# Fitting a minibinder to a Microviridae nonstructural protein

How does a small protein hold on to a surface where aromatic rings and a methionine lie beside charged and polar groups? Burying nonpolar side chains can pay well if the shapes match, while burying a polar group costs energy unless it finds a partner. The target that poses this problem is a nonstructural protein from Microviridae sp., possibly a single domain of it, and the binder is a 66-residue minibinder.

Target sequence: MKHSIFCVYDAKAQAYLPPFFLPRKQMAVRAFAECVNSDSHQFGKWPNDYTLFHVGAFDDETGLIDSFAPVSLGNGLEHLTVKESPAENPPNLKLISAGGTD

Starting binder: DRLLTFEESIELLRRENPEYSPLEIRYAVTFFFLMFPPPPIGSLNGLLSEEKVREYFEWYKREAAQ

Co-folded model of the target and the binder:
Amino acid sequence: MKHSIFCVYDAKAQAYLPPFFLPRKQMAVRAFAECVNSDSHQFGKWPNDYTLFHVGAFDDETGLIDSFAPVSLGNGLEHLTVKESPAENPPNLKLISAGGTD
Amino acid sequence: DRLLTFEESIELLRRENPEYSPLEIRYAVTFFFLMFPPPPIGSLNGLLSEEKVREYFEWYKREAAQ
């Protein structure tokens, strides 16, 4: 199976956080957006400091990494909901970081 | 609700999802622990509740199937 490789750049630390693997790019984008829009997540506290990148693929049968120059999938500000909803926020945005539903 | 380590989370999901390969479960749980535990982010040393581990894996199954 091939896994897409992602990492998040921390501008304050001037370093990439440890890479992670997901089957598809859309999953990383959705997960990152949910973290950015969560009050309890560091990406949500400082969205401008964090940028999501796609950096390659890993084949778990051969052990081969197919890497490329990091491709930005957006800074945290680009994934913020433009206006925080009133107290009736859809619960789905909390699935990853706060135990909300999908 | 019981808090689980990285390996305990894998064990729980392996028991409850025998149709999934142990390797795929390990990849999914690795992602959960890198992205979602309390600080520090990017560490496998966090803890997740059983409810969170199950919720995250149901999300993983839905998104991976699309």

All structures and effects here come from a structure prediction model, not from measurement, and real binding may differ. Each step mutates the working design, the best so far, and is compared with it. Mutations always refer to the binder.

## Helix 2 and the target's strands

Binder Y27, in helix 2, lies against target H3, F21 and D60. What does Y27L do?

Predicted affinity rises, and L27 enters the working design. Leucine keeps target H3 and F21 but no longer reaches D60. A compact nonpolar side chain apparently suits this spot better than a ring with a hydroxyl.

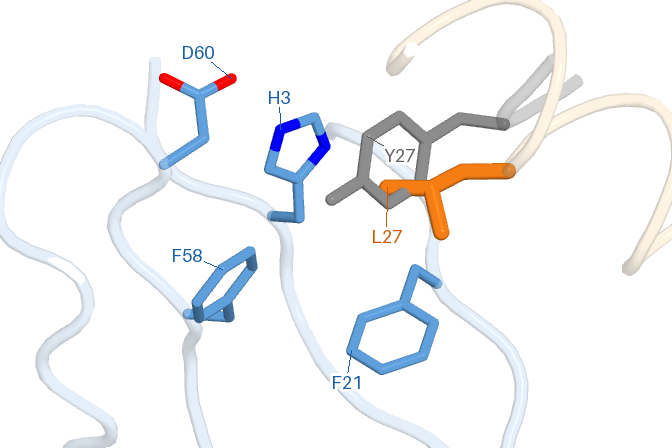
Y27L near target H3, F21, F58 and D60, with the old side chain in gray, the new one in orange and target residues in blue. These views use one predicted model apiece and draw its polar contacts as dashes; the text goes by what most predictions agree on, which may be fewer bonds.

Binder E24 touches target M1, and L27 sits against target H3 and F21. How does E24P/L27E fare?

The calculation strongly disfavors it. P24 loses target M1, E27 hydrogen-bonds to target H3, and the binder settles in a different position. A charge beside an aromatic ring and a proline in a helix could each be costly.

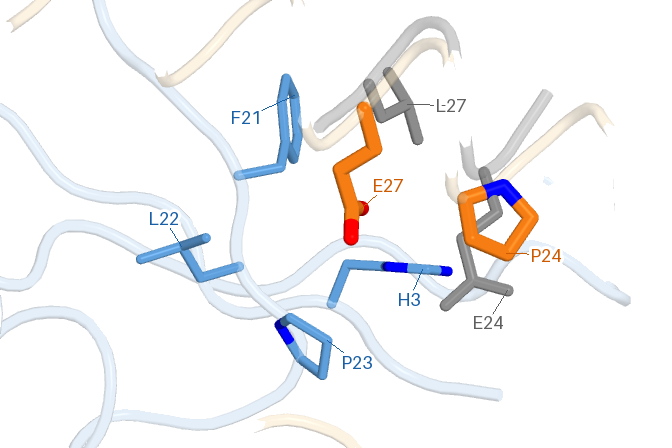
E24P/L27E near target H3, F21, L22 and P23, with the old binder overlaid on the new pose.

Binder F31 contacts target F20, L22 and A31, while P39 in the loop has no lasting partner. What follows from F31S/P39Q?

Predicted affinity is lower. S31 hydrogen-bonds to the backbone of target F21 but loses A31, and Q39 stays unengaged. The bond probably cannot repay the loss of a buried ring, though the loop mutation may contribute.

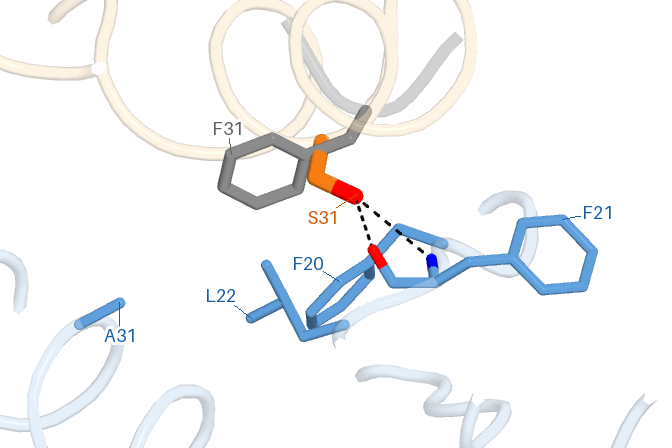
F31S among target F20, F21, L22 and A31.

## Across the binding face

In the loop, binder I41 rests on target Q42 and F43. In helix 3, E63 forms a salt bridge with target R30, lies against M27 and has a backbone hydrogen bond with R24. What is expected of I41Q/E63A?

It is expected to hurt badly. Q41 only grazes target Q42, and A63 keeps just M27. Nonpolar contact and a charge pair disappear together, so their costs cannot be separated.

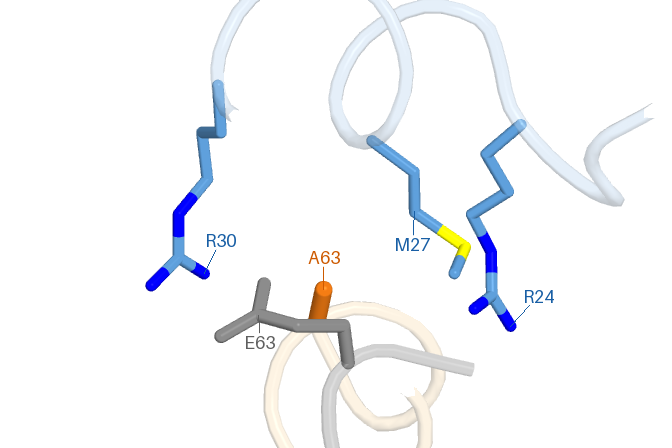
E63A beside target R24, M27 and R30.

Binder M35 nestles against target F20 and F43, with a backbone hydrogen bond to H41, and binder A64 touches target M27. How does the complex respond to M35Y/A64V?

Predicted affinity falls sharply. The model cannot place the binder reliably, leaving no contacts to interpret. Both replacements are bulkier, so crowding is one possibility.

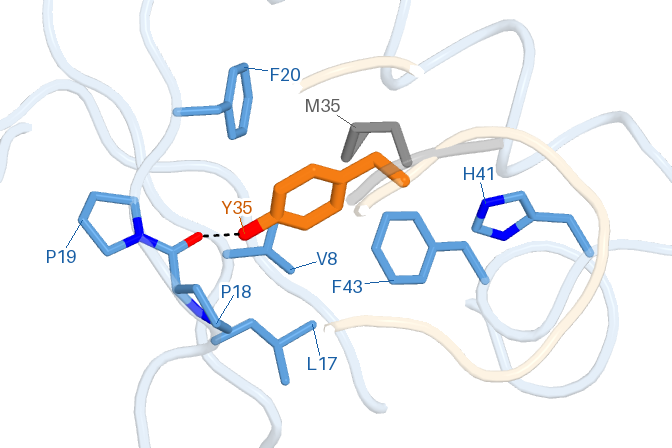
M35Y near target P18, F20, H41 and F43.

E24M/L27A replaces the binder residues facing target M1, H3 and F21. Which way does the prediction move?

Predicted affinity is much lower. M24 finds no regular partner, A27 only brushes target F21, and binder A64 loses target M27. Alanine is probably too short to fill leucine's space, although it is not tested alone.

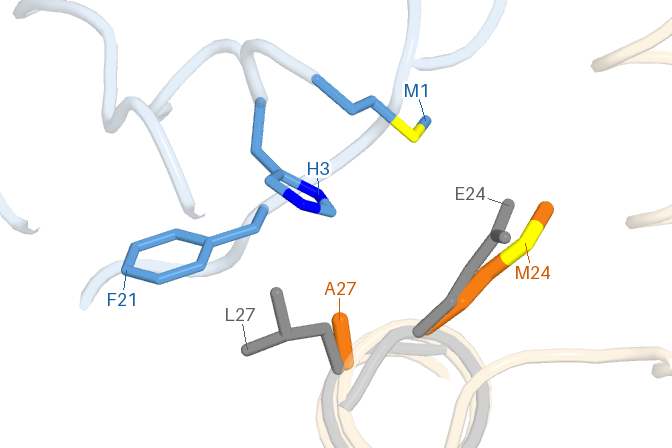
E24M/L27A near target M1, H3 and F21.

Binder L23, early in helix 2, touches target D60. What happens with L23Y?

This mutation is predicted to destabilize the complex greatly. Y23 holds no contact with the target, while binder F36, Y56 and W59 pick up target L93. The lost contact hardly explains so large an effect, and the ring may disturb how the binder sits.

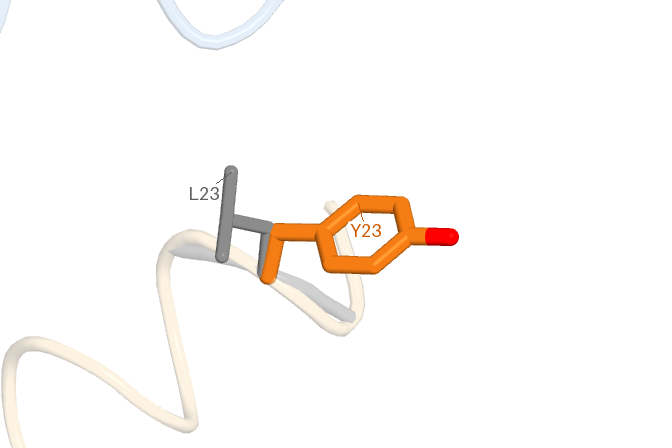
L23Y, with the old binder overlaid on the new pose and no target residue near enough to draw.

L27I puts an isomer of leucine against target H3 and F21. How do the two compare?

Isoleucine is strongly disfavored by the calculation, which finds no dependable arrangement of the complex. Size and hydrophobicity hardly change, so shape is the likely cause. Isoleucine branches next to the backbone, which may suit neither the helix nor the space.

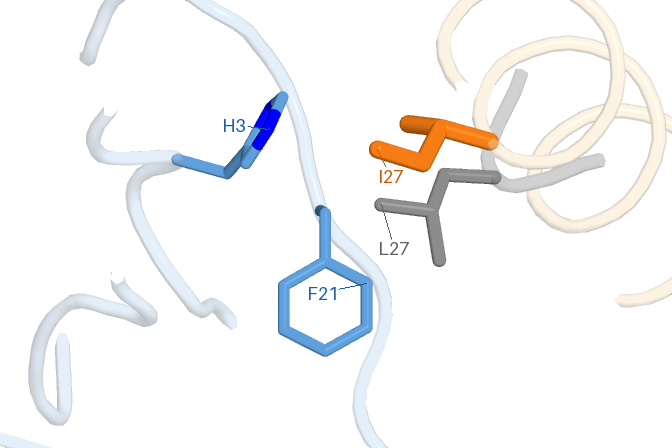
L27I beside target H3 and F21.

M35Q places an amide of similar length where methionine meets target F20 and F43. What is the result?

Predicted affinity drops steeply. Q35 keeps target F20 and hydrogen-bonds to the backbone of P18, but loses F43 and the bond to H41, and the binder moves. This aromatic site seems to need a nonpolar side chain of the right shape.

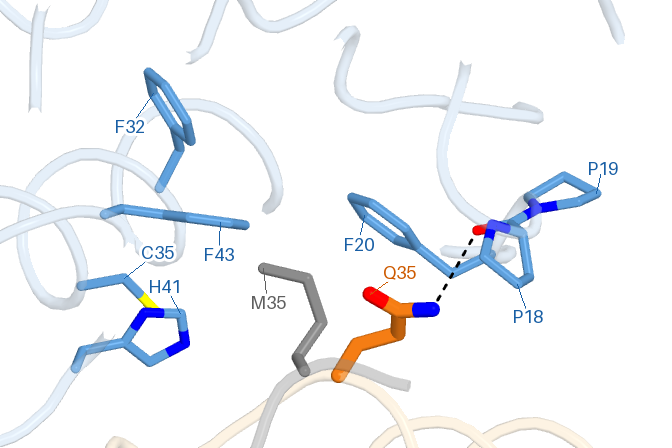
M35Q near target P18, F20, H41 and F43.

## Helix 3 near target R30

Binder E63 pairs with target R30 and also contacts R24 and M27. What does E63K do?

It is expected to hurt. K63 still lies along target M27 and R30, but the salt bridge and the backbone bond with R24 are gone. A positive charge now sits near the arginine, which suggests that the glutamate's charge is useful here.

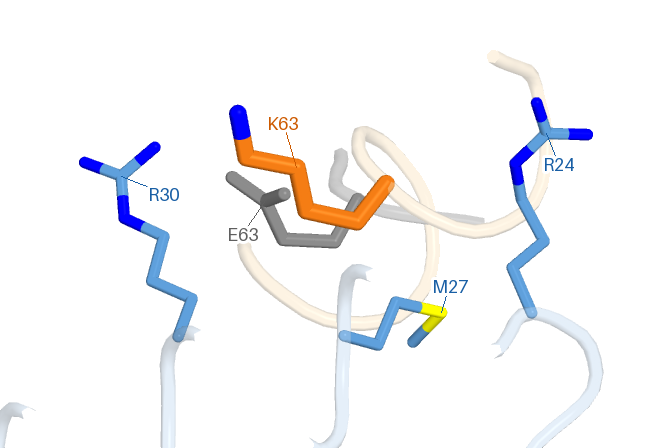
E63K beside target R24, M27 and R30.

L27M/E63I changes both the contact with target H3 and F21 and the partner of target R30. How is it judged?

Predicted affinity is far lower. Binder M27 keeps leucine's contacts and adds target F58. I63 touches target M27 and R30 but cannot form a salt bridge, and binder W59 loses target M27. Either mutation could be responsible, and the added contact does not rescue the pair.

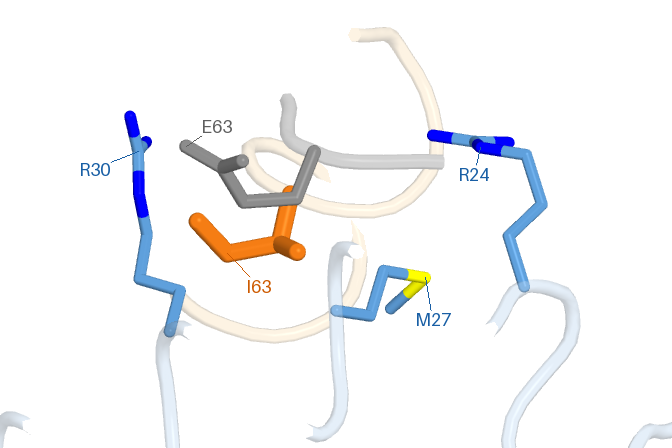
E63I beside target R24, M27 and R30.

## The loop and its neighbors

Binder P37 has no persistent contact, while I41 rests on target Q42 and F43. What comes of P37A/I41V?

Predicted affinity rises greatly, and both mutations join the working design. V41 keeps those contacts and adds a backbone hydrogen bond with target Q42, while A37 stays clear. A smaller side chain may let the loop come closer, and removing a proline may let it adjust, but neither mutation is tested alone.

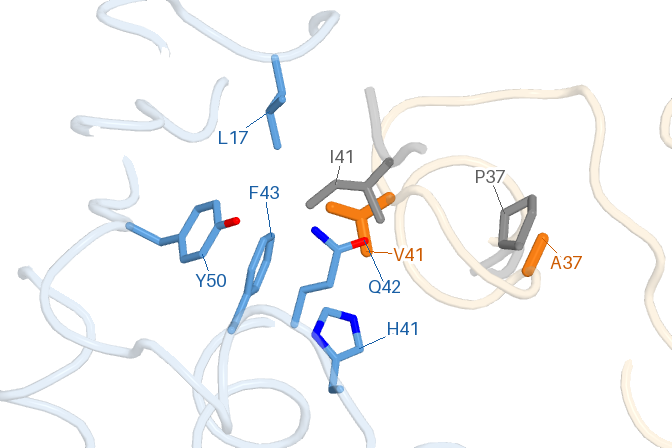
P37A/I41V near target L17, H41, Q42, F43 and Y50.

Binder N45, farther along the loop, has no regular partner on the target. What does N45D change?

Predicted affinity is about the same, and N45 is retained. D45 also stays off the target, so its charge presumably faces solvent.

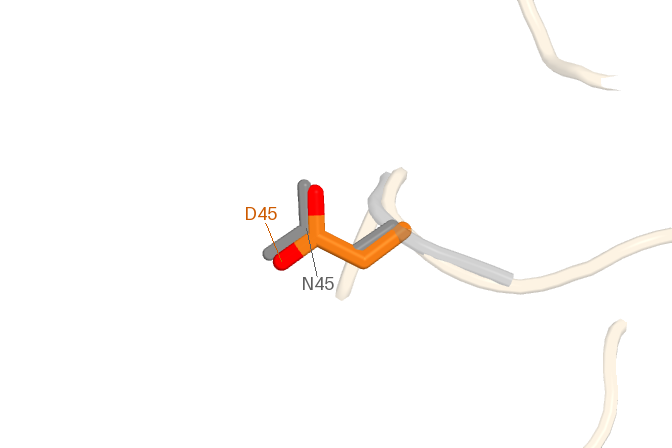
N45D, with no target residue near enough to draw.

Binder L34 touches target P18, and V41 contacts target Q42 and F43. Where does L34I/V41T lead?

The pair is predicted to destabilize the complex. I34 adds target F20, and T41 keeps F43 and hydrogen-bonds to Q42, though valine's backbone bond is gone. The contacts do not clearly explain the decline. A hydroxyl beside an aromatic ring, or branching next to the helix backbone, may carry a cost.

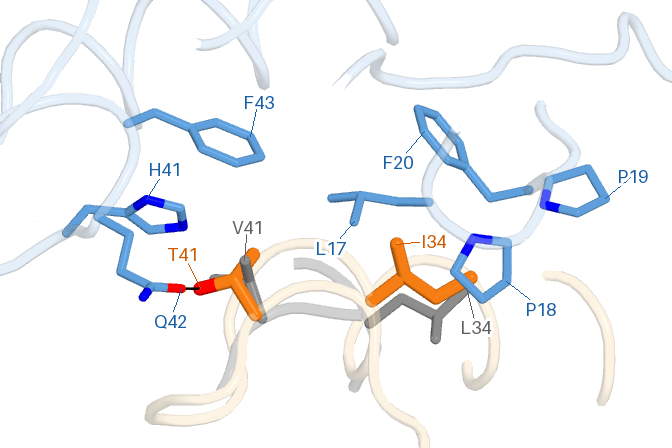
L34I/V41T near target P18, F20, Q42 and F43.

## Helices 2 and 3 together

Binder L27 meets target H3 and F21, and binder Y60 spans target L22, P23 and M27. What is the effect of L27F/Y60Q?

Predicted affinity falls a long way. F27 adds target F58, but Q60 keeps only target M27, which binder A64 no longer touches. Losing tyrosine's broad face is a plausible cause, as is a poor fit for a ring at position 27.

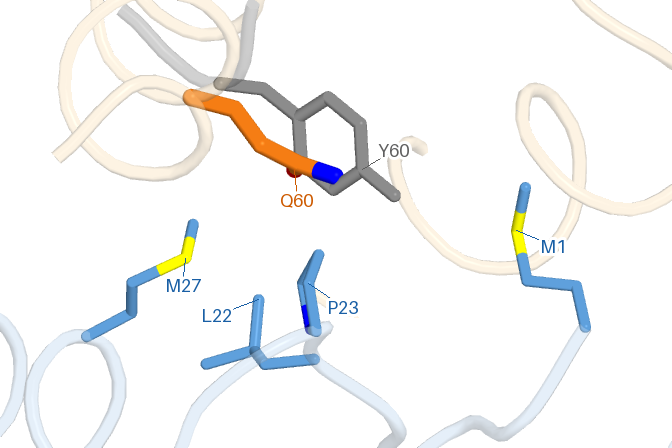
Y60Q near target L22, P23 and M27.

L34A/E63M replaces the leucine on target P18 and the glutamate paired with target R30. How does the calculation respond?

It strongly disfavors the pair. A34 loses touch with the target, M63 keeps target M27 and makes a backbone bond with R24 but has no salt bridge, and the binder is repositioned. Both losses may matter.

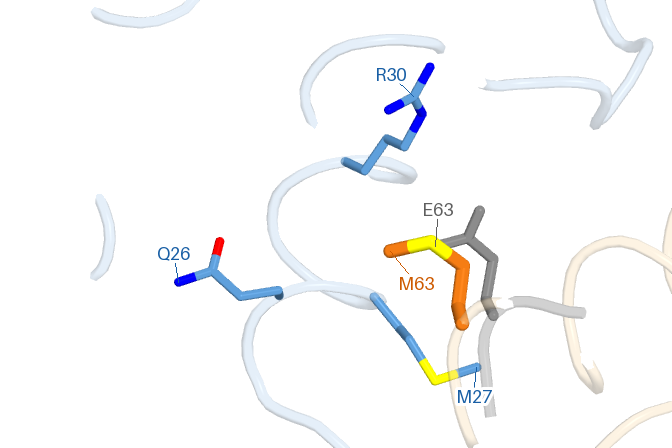
E63M near target Q26, M27 and R30.

In helix 3, binder K52 skims target N92, while Y56 hydrogen-bonds to the backbone of target P91 and touches L93. What does K52E/Y56R bring?

It is expected to help, and both mutations are carried forward. E52 makes no lasting contact, but R56 forms a salt bridge with target E34. Binder M35 also gains target C35, and binder F36 gains target A31 and E34. The charge pair and closer fit probably outweigh tyrosine's lost contacts, although E52 may play a part.

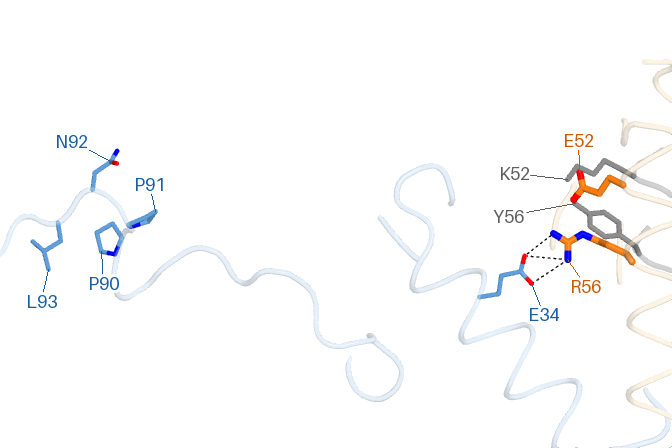
K52E/Y56R near target E34, P91, N92 and L93.

Neither binder F32 nor E55 regularly touches the target. What happens with F32M/E55R?

Predicted affinity is essentially unchanged, and the working design stays as it is. Neither new side chain engages the target, which probably explains the tolerance.

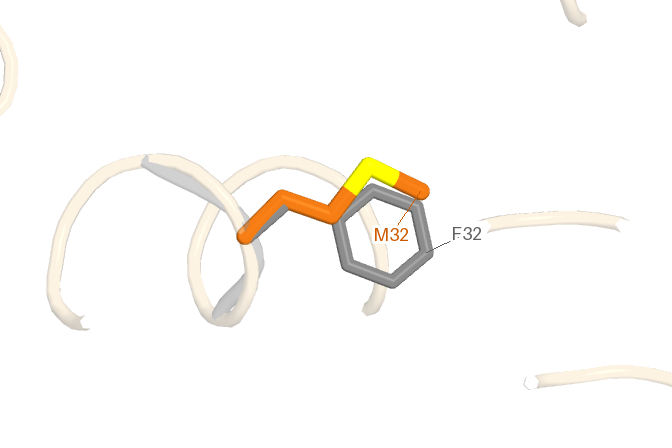
F32M, with no target residue near enough to draw.

## The whole interface

The best design overall carries Y27L/P37A/I41V/K52E/Y56R. Its predicted affinity is much higher than that of the starting binder, and its interface is modelled with confidence.

Final binder: DRLLTFEESIELLRRENPEYSPLEIRLAVTFFFLMFAPPPVGSLNGLLSEEEVRERFEWYKREAAQ

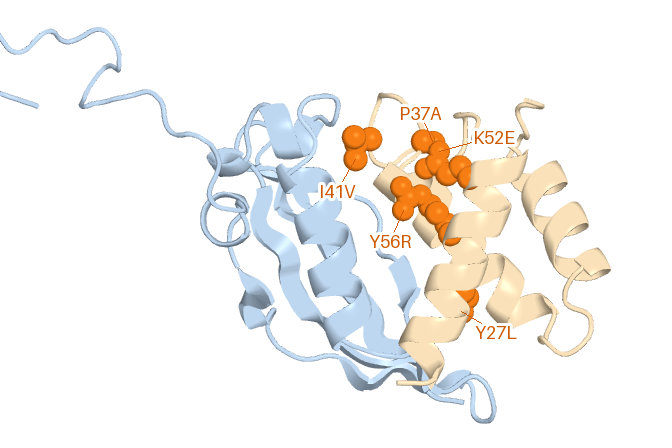
The final complex, with the target in pale blue, the binder in pale orange and the side chains that differ from the start as orange spheres.

The predictions favor a closely fitted nonpolar face on helix 2. Leucine is the preferred residue at binder position 27, against target H3 and F21, where tyrosine does less well and isoleucine far worse. Binder F31 covers target F20, L22 and A31, and binder M35 fits against target F20, C35 and F43. Binder L23, L34 and F36 extend this face. In the loop, the calculation favors a small nonpolar valine at 41, beside target Q42 and F43, together with alanine at 37.

On helix 3, binder W59, Y60 and A64 gather around target M27, and the favored designs add complementary charges: glutamate at 63 for target R24 and R30, and arginine at 56, introduced with E52, for target E34. Binder positions 32, 45 and 55 tolerate the replacements tried.

The predictions argue against polar or much smaller residues on the nonpolar face, tyrosine at 23 and a positive charge near target R30. Designs that lose the salt bridge at 63 all fare worse, and an extra contact or hydrogen bond is no guarantee of higher predicted affinity when fit is given up to get it.